Side-chain changes in a minibinder against an XRE-family helix-turn-helix domain

The target is the XRE-family helix-turn-helix domain of a DNA-binding transcriptional regulator from Cyclobacteriaceae.

Target sequence: MNSKEQFGNKLTELRKGRNLTQVQLAERSGLDRPYISGIEQGKRNVSLEVIAKLAQALEIEIKTFFEE

Starting binder sequence: MVRIGFGETEGGERFPYMVEFDEEDDTWTIVVQTSDGEIRAFVLRSRKDLRRAQRRIKRELGEEVYEVLQDVFDEALEVFKERERRRREEEESQ

Predicted structure:
Amino acid sequence: MNSKEQFGNKLTELRKGRNLTQVQLAERSGLDRPYISGIEQGKRNVSLEVIAKLAQALEIEIKTFFEE
Amino acid sequence: MVRIGFGETEGGERFPYMVEFDEEDDTWTIVVQTSDGEIRAFVLRSRKDLRRAQRRIKRELGEEVYEVLQDVFDEALEVFKERERRRREEEESQ
């Protein structure tokens, strides 16, 4: 599994753990819903700024994306 | 604390990196984005983790990425050494 797939799977897990839809995460992060869907499907590389926006929207530390 | 920076490879390619320090558990997270857009992350909780990450970064990401991150490695080492010192002092006072 490549890093895009690993990040996307983790994003899905964390979003659902917060009971958020993709639309709600998009609104919180200032990103488009289709963009979030592409990230979760492992189709998009994610910039470091986007990772920071997602962490803030989910109210987590950045390390959470990369921990078990 | 989150810090974003940039480095440069031997080929002149720029790479962004991000460093997070979590004061609650003294955890450092280093995230590097390579020129092909892949993300490499290193979560450091101890001096052992730090040495392992240094070897991997040098071997897999190259000497210049390794050199750019030296200040981060030094900061992390000092944090881990101080935590070890405090833990020893607490054990001796019990």

All structures and binding outcomes here are computed predictions, and none has been measured in an experiment.

The first mutant makes two changes to the starting binder, P16->D in strand 2 and I39->L in strand 4. P16 rests against the target's L48, and I39 against its F66. Computed binding goes up, and this mutant becomes the parent sequence, on which further changes are made. D16 hardly reaches L48, while L39 meets target I51 and forms a backbone hydrogen bond to target S3. Elsewhere, binder V2 leaves target I62, and binder R45 approaches the like-charged target K63. A better seating of strand 4 may explain the gain, but neither change is tested alone.

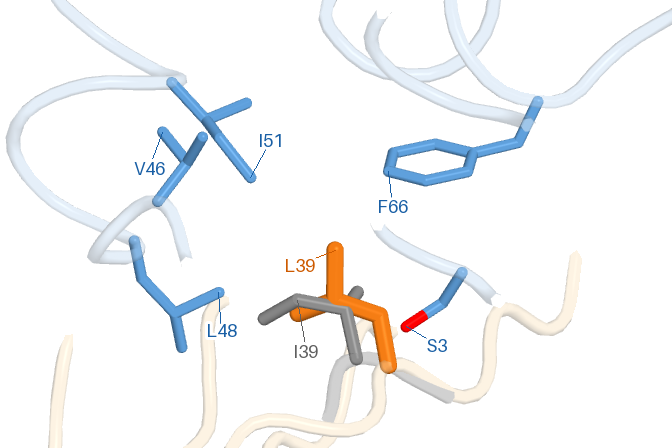
Binder change I39->L, with the old side chain in gray, the new one in orange, and target residues S3, V46, L48, I51 and F66 in blue. The close-ups each come from a single predicted structure, whose polar contacts are dashed; the text goes by what most predictions agree on, which may be fewer bonds.

The next mutant carries E38->N in strand 4, where the binder's glutamate hydrogen-bonds to target S3. It underperforms the parent sequence in silico and is set aside. N38 makes no lasting contact with the target. Asparagine is shorter than glutamate and uncharged, so it probably holds the serine less readily.

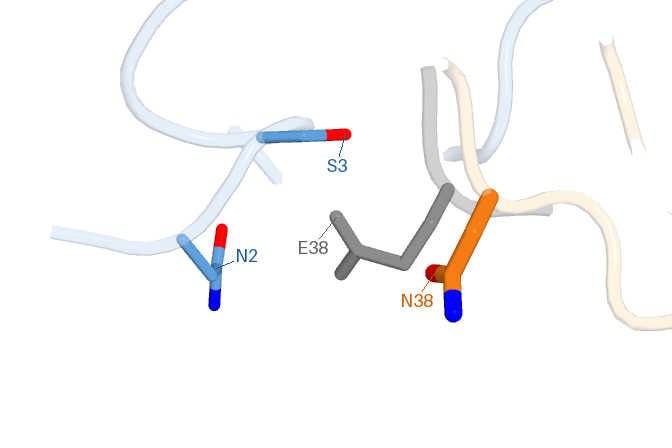
Binder change E38->N beside target N2 and S3.

D36->Y replaces a binder loop aspartate that only grazes target N45. The result is a predicted loss, so D36 stays. Tyrosine also just grazes N45, and its ring finds no new partner. The contacts do not explain the decline.

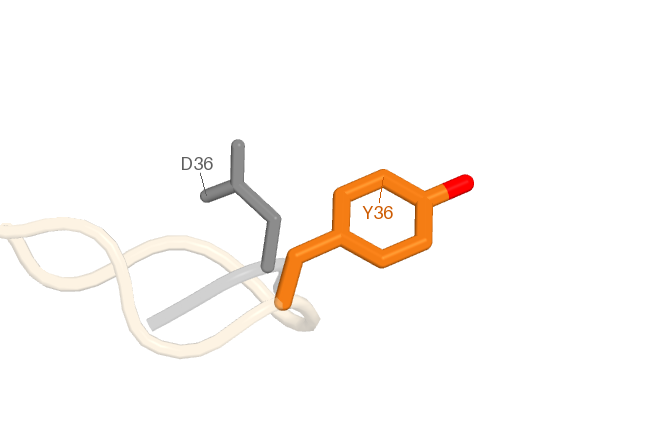
Binder change D36->Y, with no target residue near enough to be drawn.

Another mutant pairs Y17->F in strand 2 with D25->Y in a loop. Binder Y17 lies at the fringe of target L48, and D25 forms a salt bridge with target K63. Together the changes are predicted to be damaging, and both are dropped. F17 remains marginal, while Y25 only brushes K63. Losing the negative charge beside that lysine is the likelier cause, although a cost from F17 cannot be excluded.

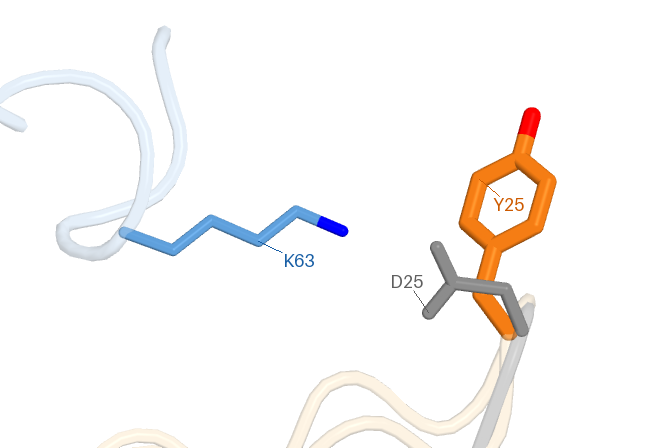
Binder change D25->Y beside target K63.

E20->K reverses a charge in strand 2. The binder's glutamate lies against target E61 and I62 and hydrogen-bonds to the backbone of I62 and K63. This mutant outperforms the parent sequence in silico and replaces it. K20 trades those contacts for a salt bridge with E61, and binder V2 returns to target I62. Facing an acidic target residue with a positive charge appears to be worth more than the hydrogen bonds given up.

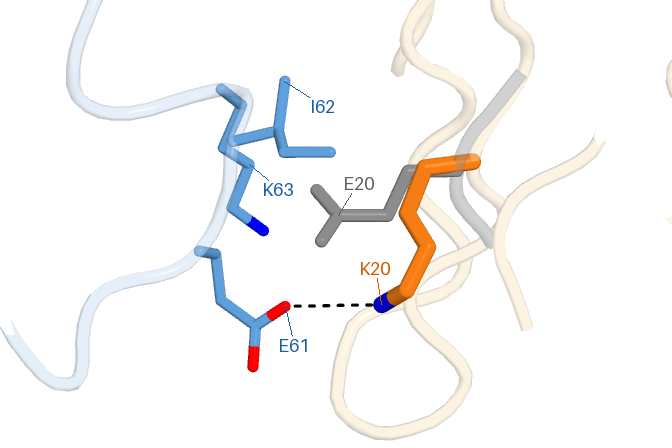
Binder change E20->K with target E61, I62 and K63.

K20->H then alters the binder lysine that pairs with target E61. Computed binding goes down, and K20 is retained. Histidine hydrogen-bonds to E61 and leans on target I62, while binder V2 loses touch with I62. Because histidine is mostly uncharged at neutral pH, this comparison supports the idea that position 20 benefits from a full positive charge.

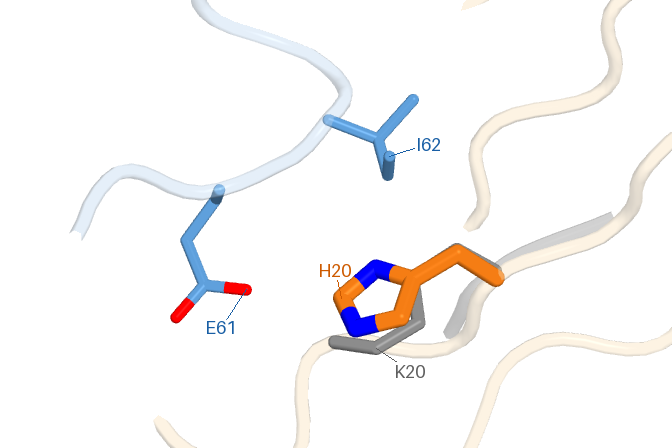
Binder change K20->H with target E61 and I62.

In strand 3, Q33->M replaces a binder glutamine that hydrogen-bonds to the backbone of target V46 and touches target L48. The predicted loss is large, and the change is discarded. Methionine still touches L48, but the hydrogen bond is gone, as is binder V2's contact with target I62. The two side chains are similar in length, which suggests that the amide is what matters: a backbone polar group covered by an interface generally needs a partner.

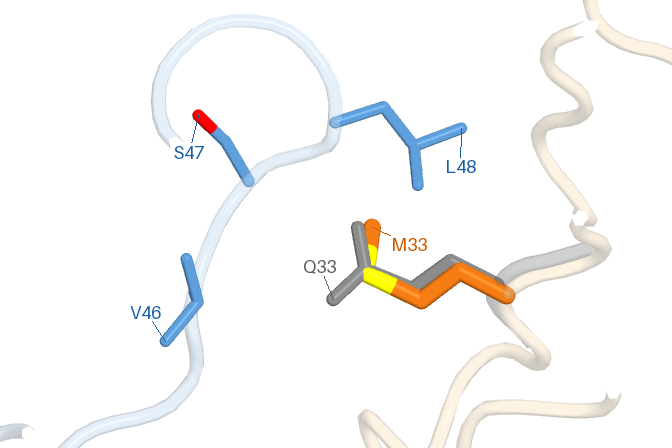
Binder change Q33->M with target V46, S47 and L48.

A41->G removes the methyl group with which this strand 4 position of the binder meets target F66. The mutant underperforms by a wide margin in silico and is not kept. Glycine scarcely reaches the ring, and binder V2 comes away from target I62. The likely cost is lost nonpolar packing, perhaps compounded by glycine's flexibility, which tends to destabilize strands.

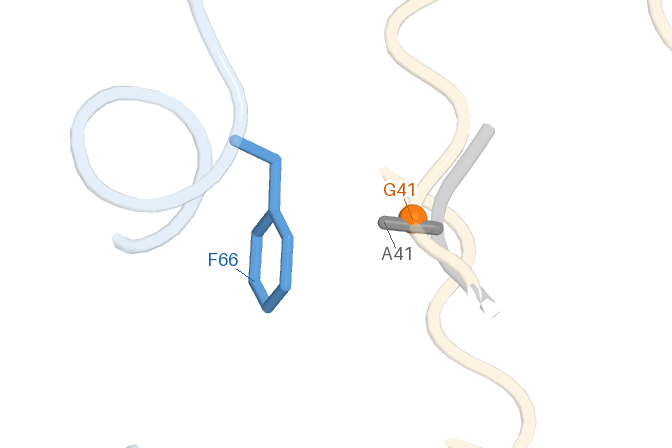
Binder change A41->G beside target F66.

T27->N alters a strand 3 threonine of the binder that lies along target K63. It is predicted to be damaging, so T27 remains. N27 makes only glancing contact with K63. Binder D22 also loses its salt bridge to that lysine and its contact with target E61, and binder V2 leaves target I62, though binder L39 gains packing against target S3. Threonine's branched side chain suits a strand and may help hold K63 where its acidic partners can reach it.

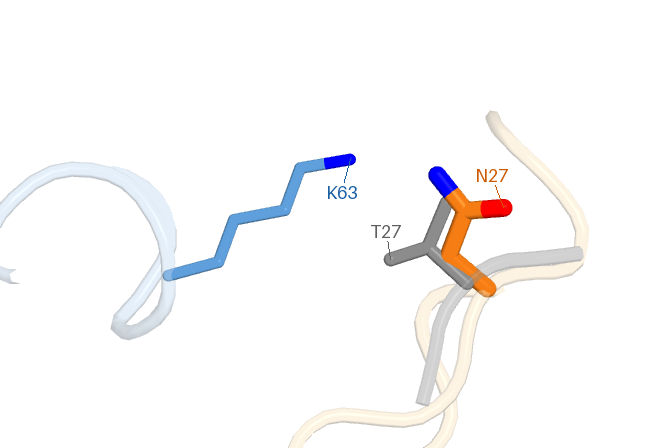
Binder change T27->N beside target K63.

G37->L adds a side chain in strand 4, where the binder's glycine lightly touches target S3 and N45. Computed binding falls steeply, and the parent sequence stands. The mutant cannot be placed reliably on the target, so there are no new contacts to interpret. Leucine may be too bulky here, or the backbone may need a conformation that glycine adopts more easily.

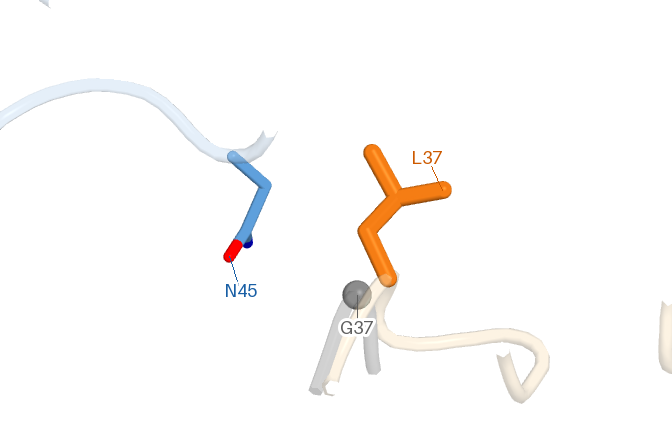
Binder change G37->L beside target N45.

With A41->Y, an aromatic ring replaces the binder alanine that sits against target F66. A large predicted loss follows, and the change is rejected. No dependable arrangement of the complex emerges. Taken with the glycine result, this suggests that position 41 needs enough side chain to reach F66 but has little room for a big one.

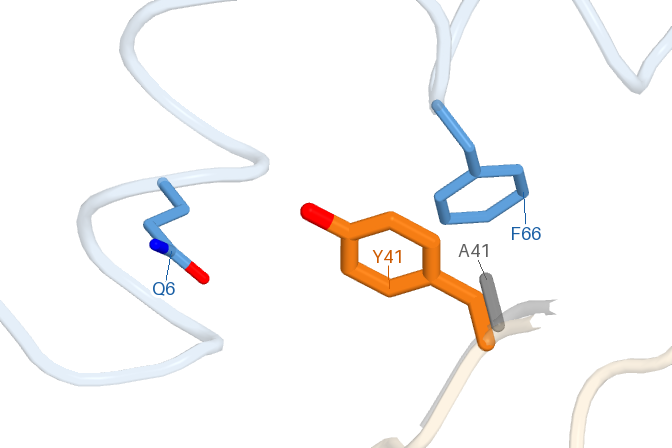
Binder change A41->Y with target Q6 and F66.

M18->L changes a strand 2 methionine of the binder that contacts the target's hydrophobic L48, I51 and I62. It is predicted to be advantageous and joins the parent sequence. Leucine keeps L48 and I62 and gives up I51, while binder E38 settles against target S3. Being less flexible than methionine, leucine may fit this patch at a smaller cost in freedom of motion. A side chain can evidently touch less of the target and still be preferred.

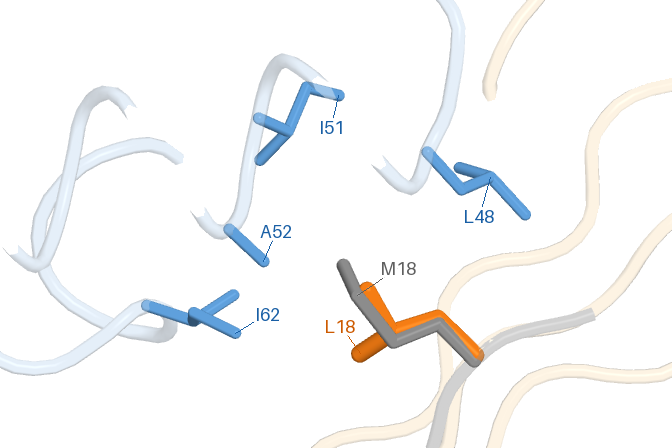
Binder change M18->L among target L48, I51, A52 and I62.

G37->L is tried on this updated parent sequence, whose glycine still just skims target S3 and N45. The mutant underperforms badly in silico, and G37 stays. This time contacts can be read: L37 presses on N45, but binder E38 loses its packing against S3 and its hydrogen bond to the S3 backbone, and binder L39 parts from target I51. The added bulk seems to displace the neighboring stretch of strand 4.

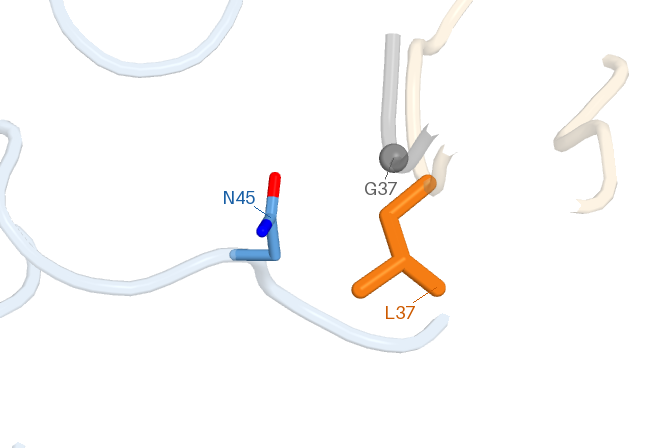
Binder change G37->L, shown with target N45.

The next mutant combines D22->R in strand 2 with V43->W in strand 4. Binder D22 forms a salt bridge with target K63 while lying against the like-charged target E61, and V43 also touches K63. Computed binding drops sharply, so neither change is carried forward. R22 still touches E61 but puts a positive charge near K63, which W43 also contacts. The salt bridges from binder D25 to K63 and from binder R45 to target E67 disappear, although binder L39 gains target F66. Charge repulsion, crowding by tryptophan, or both could be disrupting this region.

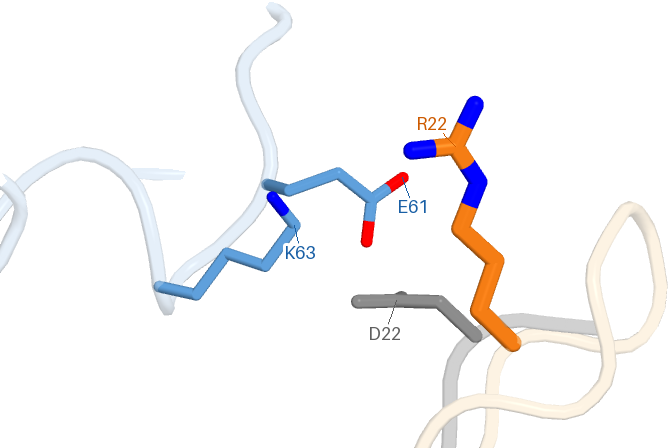
Binder change D22->R with target E61 and K63.

I4->L in strand 1 comes together with E38->N in strand 4. Binder I4 rests on target L48 and E49, while E38 lies against target S3 and hydrogen-bonds to both its side chain and its backbone. The pair gives a predicted loss and is set aside. L4 hardly reaches L48, and N38 keeps a hydrogen bond to S3 without the backbone bond or the packing. Since E38->N was unfavorable alone in an earlier parent sequence, the share owed to I4->L is uncertain.

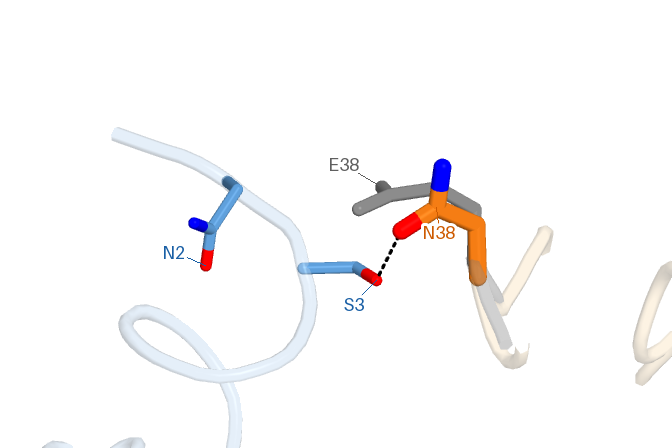
Binder change E38->N from the double mutant, with target N2 and S3.

A41->P puts proline in strand 4, in place of the binder alanine that contacts target F66. The mutant outperforms in silico and becomes the parent sequence. P41 keeps the contact with F66, and binder L39 now also reaches target F7. Proline often disrupts strands because it lacks a backbone NH, but here its compact ring may supply the packing that glycine lacks without the bulk of tyrosine. It may also hold the backbone in a useful shape.

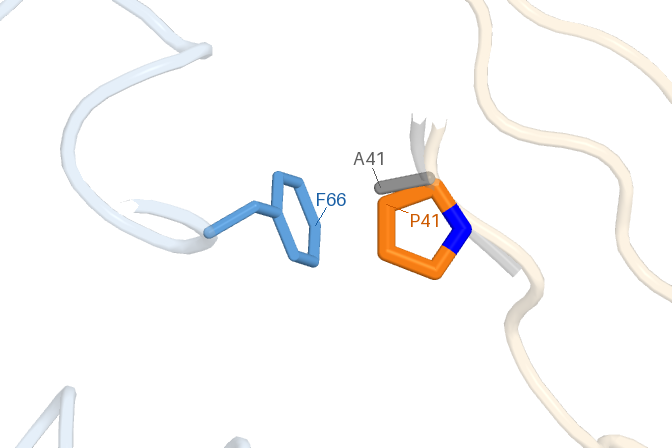
Binder change A41->P beside target F66.

I4->K places a positive charge in strand 1, where the binder's isoleucine touches target L48 and E49. Computed binding declines, and I4 is kept. Lysine only brushes E49 and forms no salt bridge, the L48 contact is lost, and binder V2 slips off target I62. A nearby opposite charge does not guarantee a pairing, and isoleucine's branched, nonpolar shape probably fits this spot better.

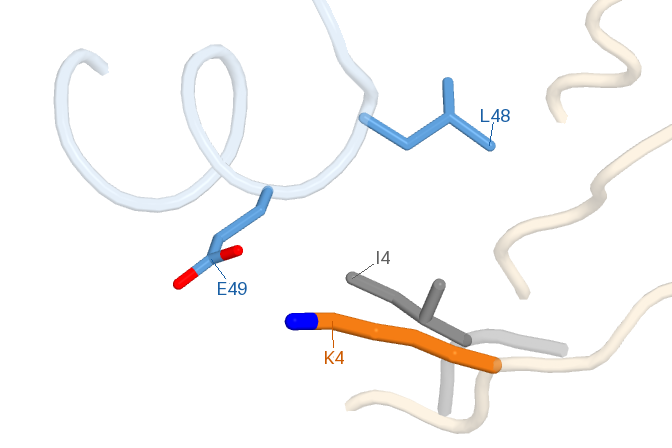
Binder change I4->K with target L48 and E49.

E38->N is made alone in the current parent sequence, where the glutamate nestles against target S3 and hydrogen-bonds to its backbone and side chain. The change is predicted to be damaging and is not adopted. N38 is left with only a faint contact to S3. As in the other mutants carrying it, asparagine seems too short to reproduce glutamate's hold.

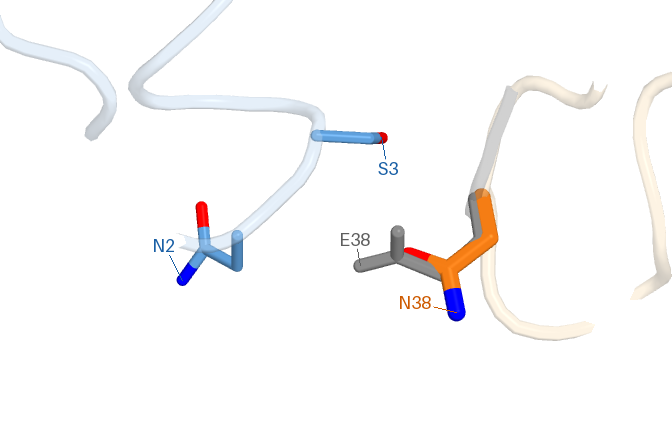
Binder change E38->N, shown with target N2 and S3.

The best design overall carries P16->D, M18->L, E20->K, I39->L and A41->P. It far outperforms the starting binder in silico, and its interface is predicted with confidence.

Final binder sequence: MVRIGFGETEGGERFDYLVKFDEEDDTWTIVVQTSDGELRPFVLRSRKDLRRAQRRIKRELGEEVYEVLQDVFDEALEVFKERERRRREEEESQ

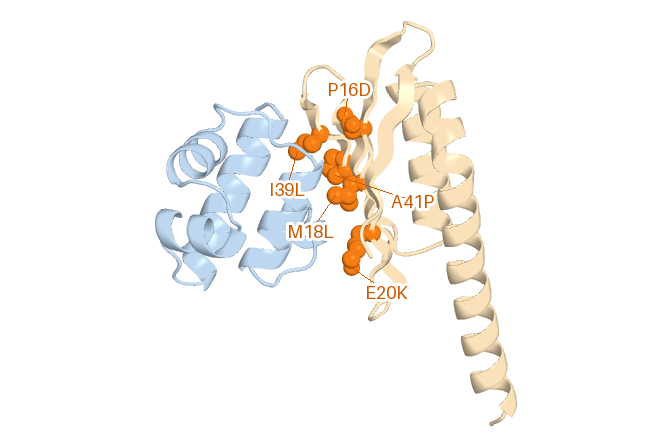
The whole final complex, with the target in pale blue, the binder in pale orange, and side chains that differ from the start as orange spheres.

The predictions favor a binder whose strands cover the target's hydrophobic F7, L48, I51, I62 and F66 with small to medium nonpolar side chains. In this binder those are I4, L18, V31, L39 and P41, with V2 making a contact that comes and goes. Size appears especially important at binder position 41, where proline is preferred to alanine, and glycine and tyrosine both fare much worse.

Around that patch, the predictions favor complementary charges: binder K20 opposite target E61, binder R45 opposite target E67, and binder D22 and D25 beside target K63, which also rests on the binder's T27, T29 and V43. They also favor polar side chains long enough to reach the target backbone, with binder Q33 bonding to V46 and binder E38 to S3. The binder changes to avoid, by these predictions, are adding bulk at G37, removing the amide of Q33, shortening E38, putting lysine at position 4 or tyrosine at position 36, and disturbing the residues that surround target K63.